# Exploring a nanobody against a DUF4156 protein

The target is a DUF4156 domain-containing protein from Rhodospirillaceae.

Target sequence: MRQGTVMVMAAAVLLVGCGGPRIEWSNERGGIVTYAGSTEEQAMDVADDHCGKSGRKARVSNLNVADAKVTFDCVK

Starting nanobody, numbered sequentially along the chain: QVQLQESGGGLVQAGGSLRLSCAASERIDNLATMGWFRQGPGKEREFAAAISWLFGRTYYADSVKGRFTISRDNDKNTVYLQMNSLKPDDTAVYYCAATSLLSSRYRTEESEYDYWGQGTQVTVSS

This is the structural model for those sequences.
């Protein structure tokens, strides 16, 4: 009874690369979006919405296509 | 700093075709979108076409849709504009442009593009 749930959860977690882009890390100056499994508009808009909270726009500072990550800066 | 260099302009008869090229001088993986704008005689510069770098999505002004095709070659850091069925009204200086802005809403707004080429003249005679 001490095993099973964790092992099942681990396998399911590997498969949970589900939908939608996510901010992996951020602050007021920028962040990183993981965009695997999302549309371009979704990935772009997640970063821009984050910067919009402080009245700023998101600009790409690095595209890591291999890892499906976009590093962005929030600028006026 | 990205520098953009257009080529492929010239004189062509109505109904003809031209392919424009825009080479970027450095890595373009810090650019979200590249595109083409054009300015006809006595007119304001207007959006023509754009291609996003992430997924290669293409976008066109209604005036060129179906006749122009934008494409890219990532290995050459180059974007192309294939212009078919050209009309005299397509006569313009064509400018390559690029932006690092991450938003779908900025794609047609020339004021939101950071980098610009010098332009290449396309003249379509009747």
């Amino acid at each position: 009874m001490r095993q099973g749930t964790v092992m099942v959860m681990a396998a399911a977690v590997l498969l949970v690369g589900c939908g939608g882009p996510r901010i992996e890390w951020s602050n007021e100056r920028g962040g990183i979006v993981t965009y695997a499994g999302s549309t371009e508009e979704q990935a772009m808009d997640v970063a821009d919405d984050h910067c919009g909270k402080s009245g700023r726009k998101a600009r790409v500072s690095n595209l890591n296509v291999a890892d499906a990550k976009v590093t962005f800066d929030c600028v006026k | 700093q990205v520098q953009l260099q257009e080529s492929g302009g010239g004189l062509v008869q109505a109904g003809g075709s031209l392919r424009l090229s825009c080479a970027a001088s450095e890595r373009i993986d810090n650019l979200a979108t590249m595109g083409w704008f054009r300015q006809g005689p006595g007119k304001e510069r207007e959006f023509a076409a754009a291609i996003s770098w992430l997924f290669g999505r293409t976008y066109y002004a209604d005036s060129v849709k179906g006749r122009f095709t934008i494409s890219r070659d990532n290995d050459k850091n180059t974007v192309y504009l294939q212009m078919n069925s050209l009309k005299p009204d397509d006569t313009a200086v064509y400018y390559c442009a690029a932006t690092s802005l991450l938003s779908s809403r900025y794609r047609t707004e020339e004021s939101e593009y950071d980098y610009w080429g010098q332009g290449t003249q396309v003249t379509v005679s009747s």

All structures and effects on binding here are estimates from a structure prediction model, not measurements.

## 1. Ser52Asp, Phe55Ile, Tyr59Trp and Arg105Ser

The first mutant changes three nanobody residues in CDR2 and one in CDR3. The starting design has no reliable pose, so their contacts are unknown. The predicted effect is negative. The mutant cannot be placed reliably either, leaving no structural explanation.

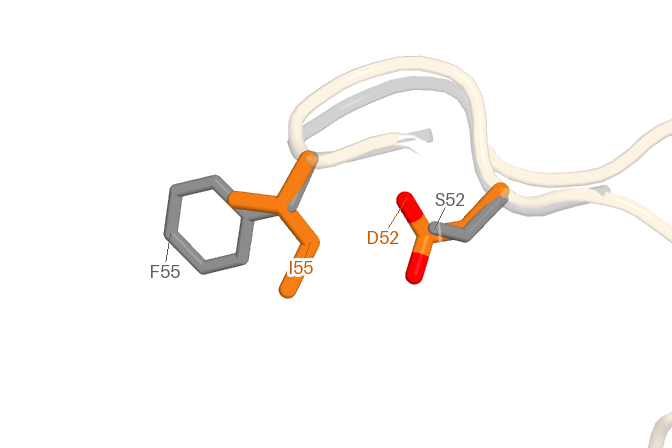
Phe55Ile and Ser52Asp, with no target residue near enough to draw; close-ups show old side chains in gray, new ones in orange and target residues in blue. Each close-up shows one of several predicted models, with close polar atoms joined by dashes; the description keeps to bonds found in a majority of the models.

## 2. Ser100Leu and Ser104Ala

Two CDR3 serines, also without known contacts, become nonpolar. This mutant ranks better and becomes the parent sequence, the design that subsequent substitutions build on and are compared with.

A pose emerges: Leu100 rests against target Arg59 and forms a backbone hydrogen bond with target Val60, while Ala104 has no lasting contact. Leucine may help seat the loop along this target strand, though the two substitutions are not tested separately.

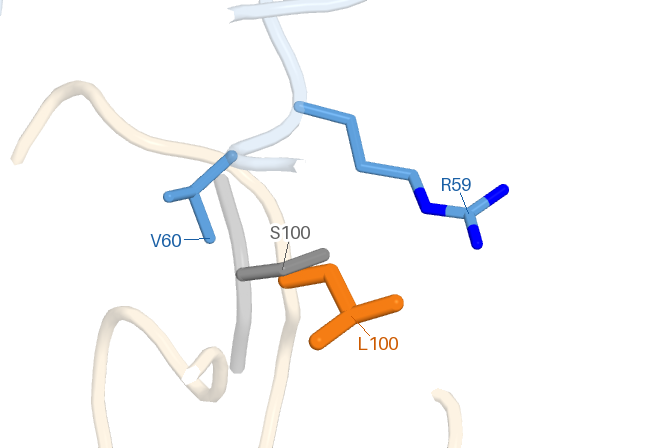
Ser100Leu beside target Arg59 and Val60.

## 3. Asn30Asp and Leu102Ser

Asn30 in CDR1 only grazes target Val60 and Leu63. Leu102 in CDR3 nestles against target Met44, Ala58 and Val70, with a backbone hydrogen bond to Ala58. The predicted effect is strongly negative, and the pose becomes uncertain. A small, polar serine probably leaves that hydrophobic patch unfilled, although Asp30 may contribute.

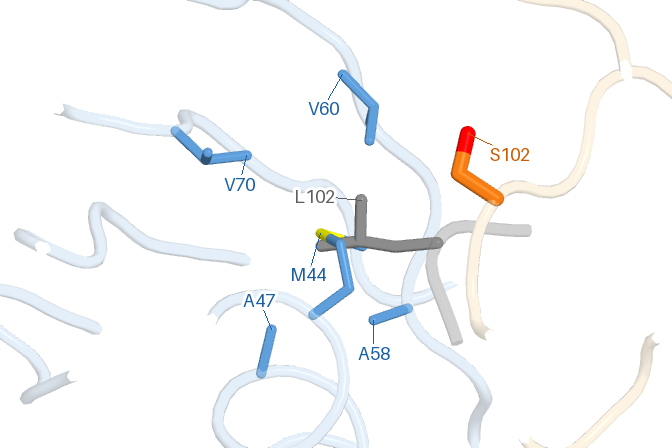
Leu102Ser with target Met44, Ala47, Ala58, Val60 and Val70.

## 4. Leu31Phe and Arg105Asn

Leu31 in CDR1 brushes target Val60, while Arg105 in CDR3 forms salt bridges with Asp45, Asp48 and Asp49 on a target helix. The mutant ranks worse and has no dependable pose. Short, neutral asparagine cannot replace those salt bridges, a plausible cause alongside the bulkier Phe31.

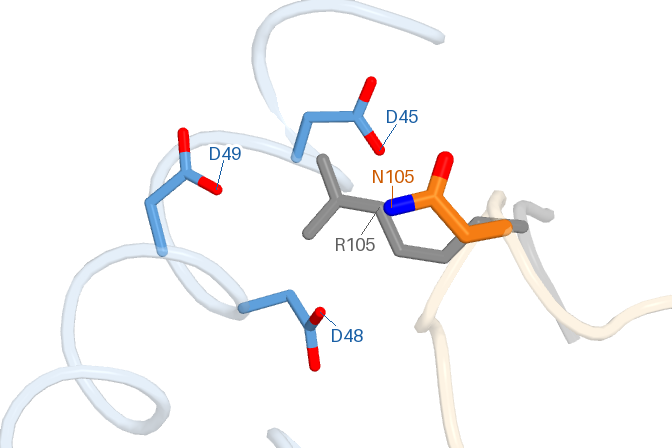
Arg105Asn overlaid on the parent pose near target Asp45, Asp48 and Asp49.

## 5. Arg57Tyr and Arg105His

The nanobody's Arg57, in CDR2, lightly contacts target Glu40 and Glu41, and Arg105 bridges the three aspartates. Replacing both has a large negative predicted effect. The model no longer settles on a pose, perhaps because two positive charges facing an acidic helix are gone. Histidine is mostly neutral at physiological pH.

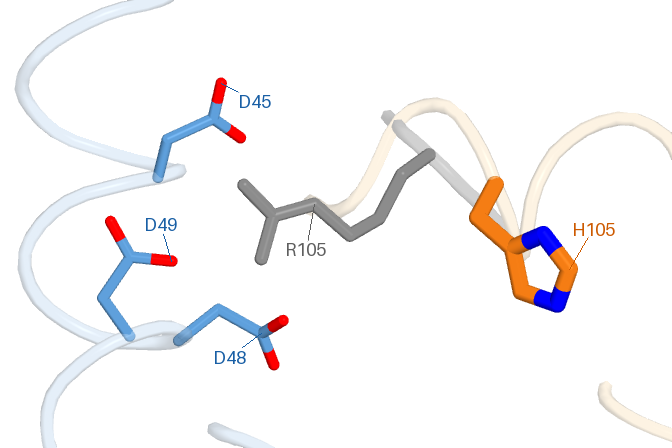
Arg105His overlaid on the parent pose near target Asp45, Asp48 and Asp49.

## 6. Leu31Met and Arg105Asn

Leu31, at the fringe of target Val60, now becomes methionine, while asparagine again replaces the salt-bridging Arg105. This combination ranks far worse, without a trustworthy pose. Lost charge pairing is the likely common thread with mutant 4, but the contacts do not explain the steeper drop.

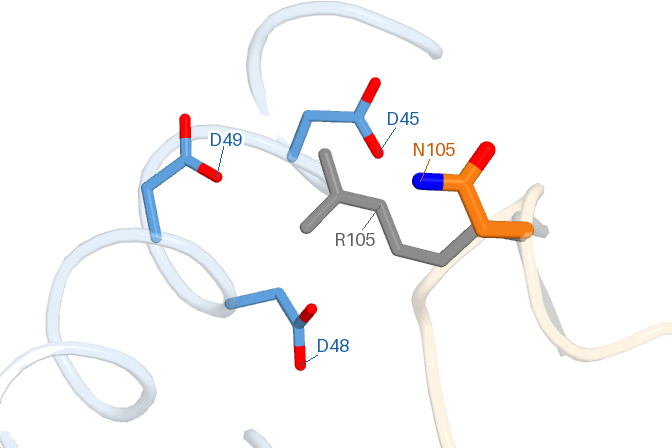
Arg105Asn superimposed on the parent pose beside target Asp45, Asp48 and Asp49.

## 7. Asp29Asn, Ala104Asp, Glu110Ala and Glu112Lys

Asp29 in CDR1 skims target Leu63. In CDR3, Ala104 and Glu110 have no persistent contacts, and Glu112 forms a salt bridge with target Lys57. The predicted effect is negative, and the pose is again unresolved. Lys112 could turn an attraction into a repulsion, but any of the four substitutions may be responsible.

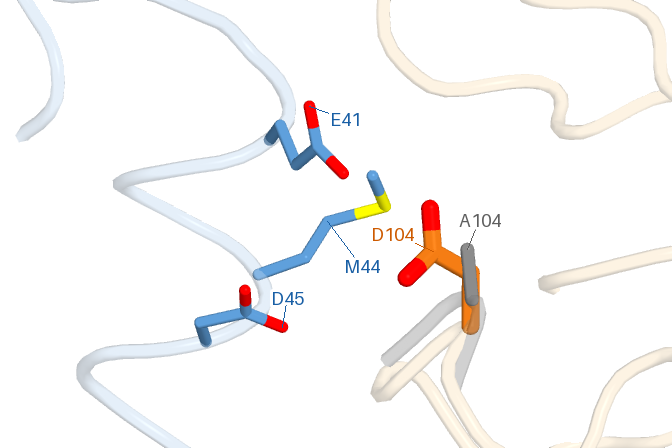
Ala104Asp overlaid on the parent pose near target Glu41, Met44 and Asp45.

## 8. Leu101Ile

Leu101 in CDR3 lies against target Lys57. With isoleucine there, the design ranks worse and loses its well-defined pose. The two side chains are equal in size, so shape probably matters: isoleucine branches closer to the backbone, between two residues that hydrogen-bond to the target strand.

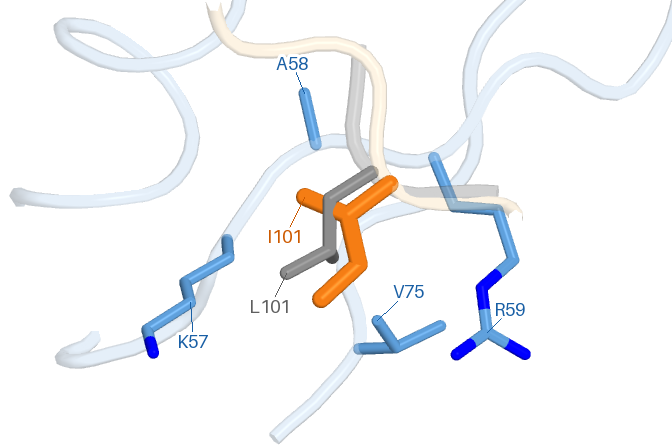
Leu101Ile with target Lys57, Ala58, Arg59 and Val75.

## 9. Ala104Glu, Arg107Tyr, Glu110Pro and Ser111Glu

None of these four CDR3 residues touches the target consistently. The predicted effect is positive, and all four substitutions enter the parent sequence.

Tyr107, Pro110 and Glu111 make no stable contacts, and Glu104 sits near the like charge of target Glu41. The nanobody's Glu112 does gain packing against target Lys57. A change in loop shape might be behind the gain, which the contacts alone do not explain.

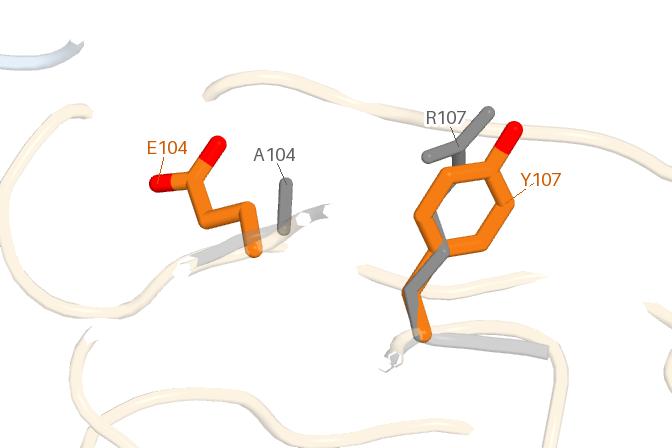
Ala104Glu and Arg107Tyr, with no target residue near enough to draw.

## 10. Trp53Leu

Trp53 in CDR2 leans on target Leu63. The leucine mutant ranks far worse, and its placement is uncertain. In this parent sequence, the large ring may supply support that a smaller side chain cannot.

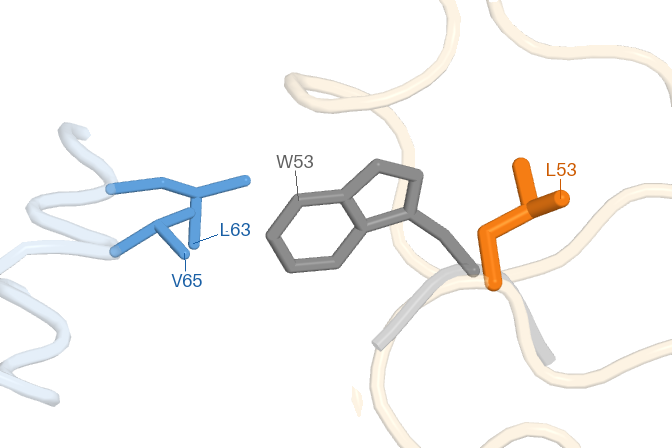
Trp53Leu overlaid on the parent pose near target Leu63 and Val65.

## 11. Leu102Glu and Arg105Gly

Leu102 contacts target Met44, Ala58, Val70 and now Phe72, and Arg105 still pairs with the aspartates. The predicted effect is sharply negative, with no convincing pose. Putting a charge into a hydrophobic pocket and removing the salt bridges could each be costly.

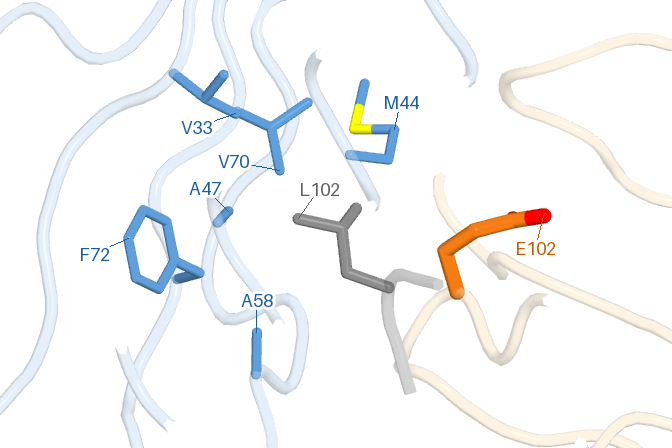
Leu102Glu overlaid on the parent pose with target Val33, Met44, Ala47, Ala58, Val70 and Phe72.

## 12. Thr33Ala and Thr108Arg

Neither Thr33 in CDR1 nor Thr108 in CDR3 holds a regular contact with the target. The mutant ranks better and takes over as the parent sequence.

The new residues make no regular contacts either, so the benefit seems indirect. The nanobody's Asn30 now packs against target Val60 and hydrogen-bonds to the backbone of target Ser61, while Glu104 is no longer close to target Glu41.

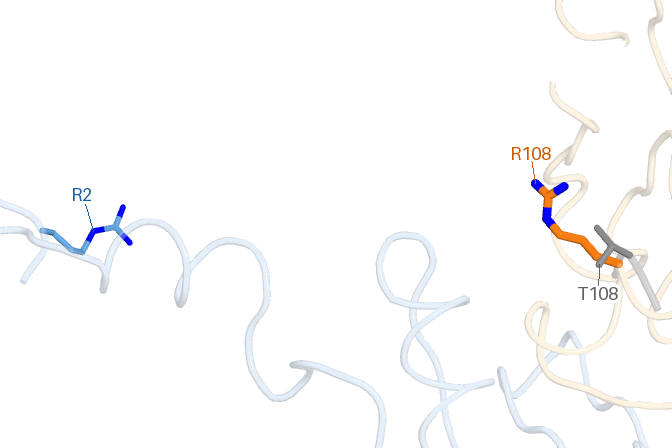
Thr108Arg with target Arg2.

## 13. Trp53Leu

This substitution returns in a parent sequence where Trp53 has no sustained target contact. Its predicted effect is positive, and it is carried forward.

Leu53 also stays off the target, but other contacts rearrange. Leu100 gains packing on target Val60, Leu102 on target Arg59 and Glu104 on target Glu41. Asn30 loses its new contacts, and Leu101 loses one with target Arg59. The contrast with mutant 10 suggests that the ring becomes dispensable once it stops resting on target Leu63.

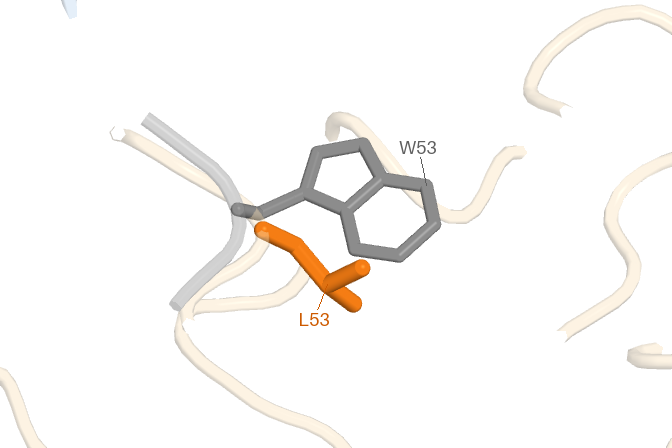
Trp53Leu, with no target residue near enough to draw.

## 14. Leu101Trp

Tryptophan replaces the CDR3 leucine that sits against target Lys57. The result ranks far worse.

Trp101 itself reaches more of the target, touching Lys57, Ala58, Arg59 and Val75. However, Leu100 loses its packing on target Val60, and Leu102 loses target Arg59 and Phe72. The bulky ring appears to gain contacts at its neighbors' expense.

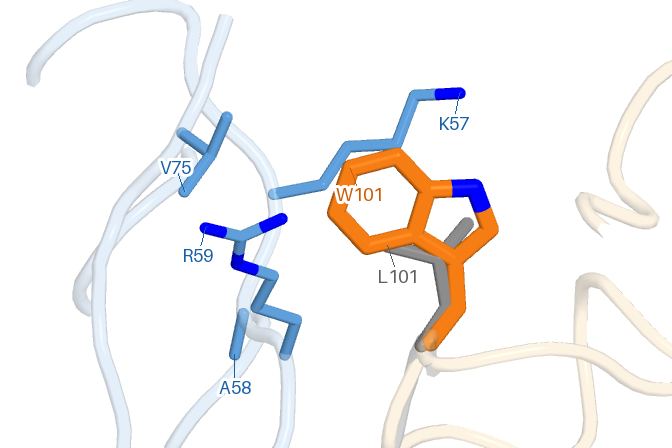
Leu101Trp with target Lys57, Ala58, Arg59 and Val75.

## 15. Phe55Leu and Leu102Ile

Phe55 in CDR2 covers target Tyr35, Glu40 and Met44. Leu102 fills the pocket formed by target Met44, Ala58, Arg59, Val60, Val70 and Phe72. Together, the substitutions have a negative predicted effect.

Leu55 trades target Tyr35 for Glu41, and the nanobody's Leu54 picks up target Met44. Ile102 keeps the backbone hydrogen bond but no longer reaches target Val70 or Phe72. Shallower packing, the lost aromatic contact or both could account for the decline.

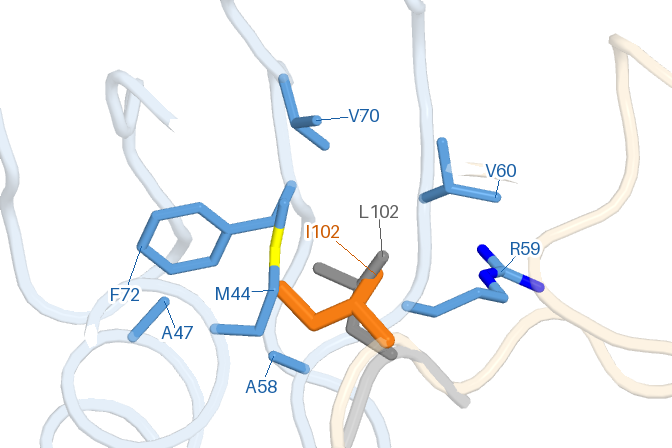
Leu102Ile with target Met44, Ala47, Ala58, Arg59, Val60, Val70 and Phe72.

## 16. Leu102Tyr

Here the pocket-filling Leu102 changes alone, to tyrosine. The mutant ranks far worse, with no credible pose. A rigid ring with a polar tip is probably a poor fit for the space between the target's helix and strands.

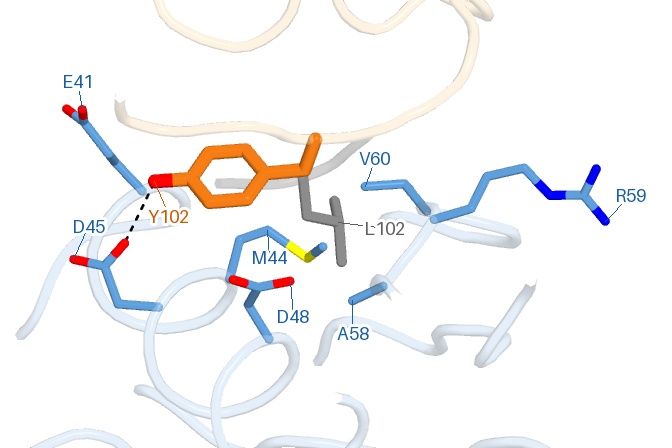
Leu102Tyr with target Glu41, Met44, Asp45, Asp48, Ala58, Arg59 and Val60.

## 17. Tyr106Phe

Tyr106 in CDR3 lies against target Asp48 and Lys57 and hydrogen-bonds to Asp48. Removing its hydroxyl has a strongly negative predicted effect.

Phe106 retains only target Lys57, and the pose shifts. In CDR2, Phe55 loses its packing on target Met44, Arg57 its packing on target Glu41, and Tyr59 its hydrogen bond to that glutamate. The hydroxyl likely helps orient the whole nanobody.

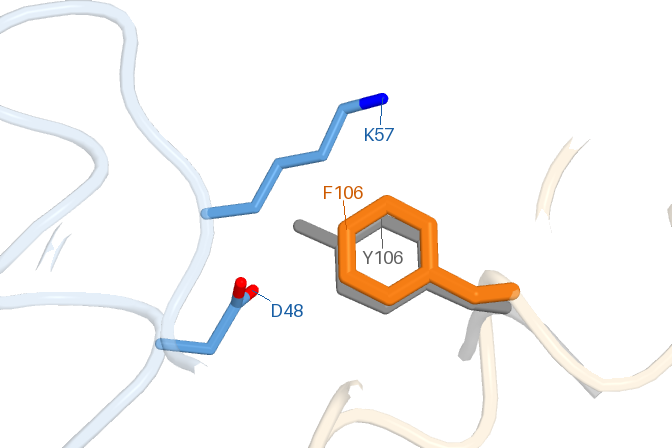
Tyr106Phe with target Asp48 and Lys57.

## What the predictions favor

Mutant 13 is the best design overall, ranking far better than the start with a moderately confident predicted interface. It carries Thr33Ala, Trp53Leu, Ser100Leu, Ser104Glu, Arg107Tyr, Thr108Arg, Glu110Pro and Ser111Glu.

Final sequence: QVQLQESGGGLVQAGGSLRLSCAASERIDNLAAMGWFRQGPGKEREFAAAISLLFGRTYYADSVKGRFTISRDNDKNTVYLQMNSLKPDDTAVYYCAATLLLSERYYREPEEYDYWGQGTQVTVSS

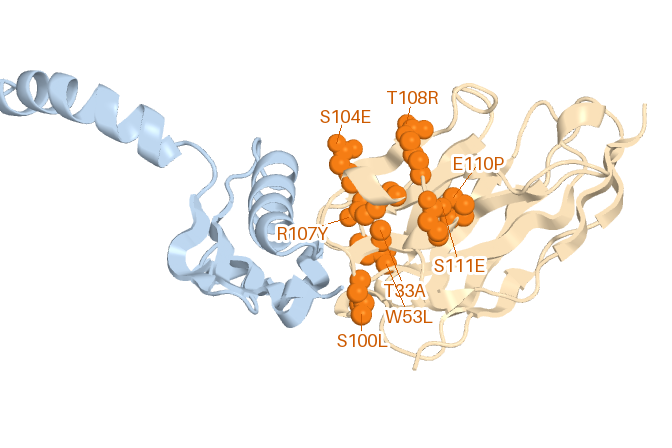
The final complex, with the target in pale blue, the nanobody in pale orange and side chains that differ from the start as orange spheres.

The predictions favor leucines at nanobody positions 100 to 102, running along the target strand from Lys57 to Val60. Leu100 and Leu102 make backbone hydrogen bonds, and Leu102 reaches into the hydrophobic pocket by target Met44, Val70 and Phe72.

The target's acidic helix appears to want positive charges and hydrogen-bond donors: Arg105 for its three aspartates, Ser103 for Asp45, Tyr106 for Asp48, and Arg57 and Tyr59 for Glu41. Glu104 is tolerated despite the like charges nearby. Around this core, Glu112 pairs with target Lys57, aromatic Phe55 covers target Tyr35 and Met44, and Leu54 meets target Val60 and Leu63.

The predictions argue against isoleucine or large rings at 101 and 102, polar residues at 102, and losing the hydroxyl of Tyr106. Every mutant that replaces Arg105 also ranks worse, though always alongside other substitutions. Positions without steady target contact offer more room for change, with effects that can depend on the rest of the sequence.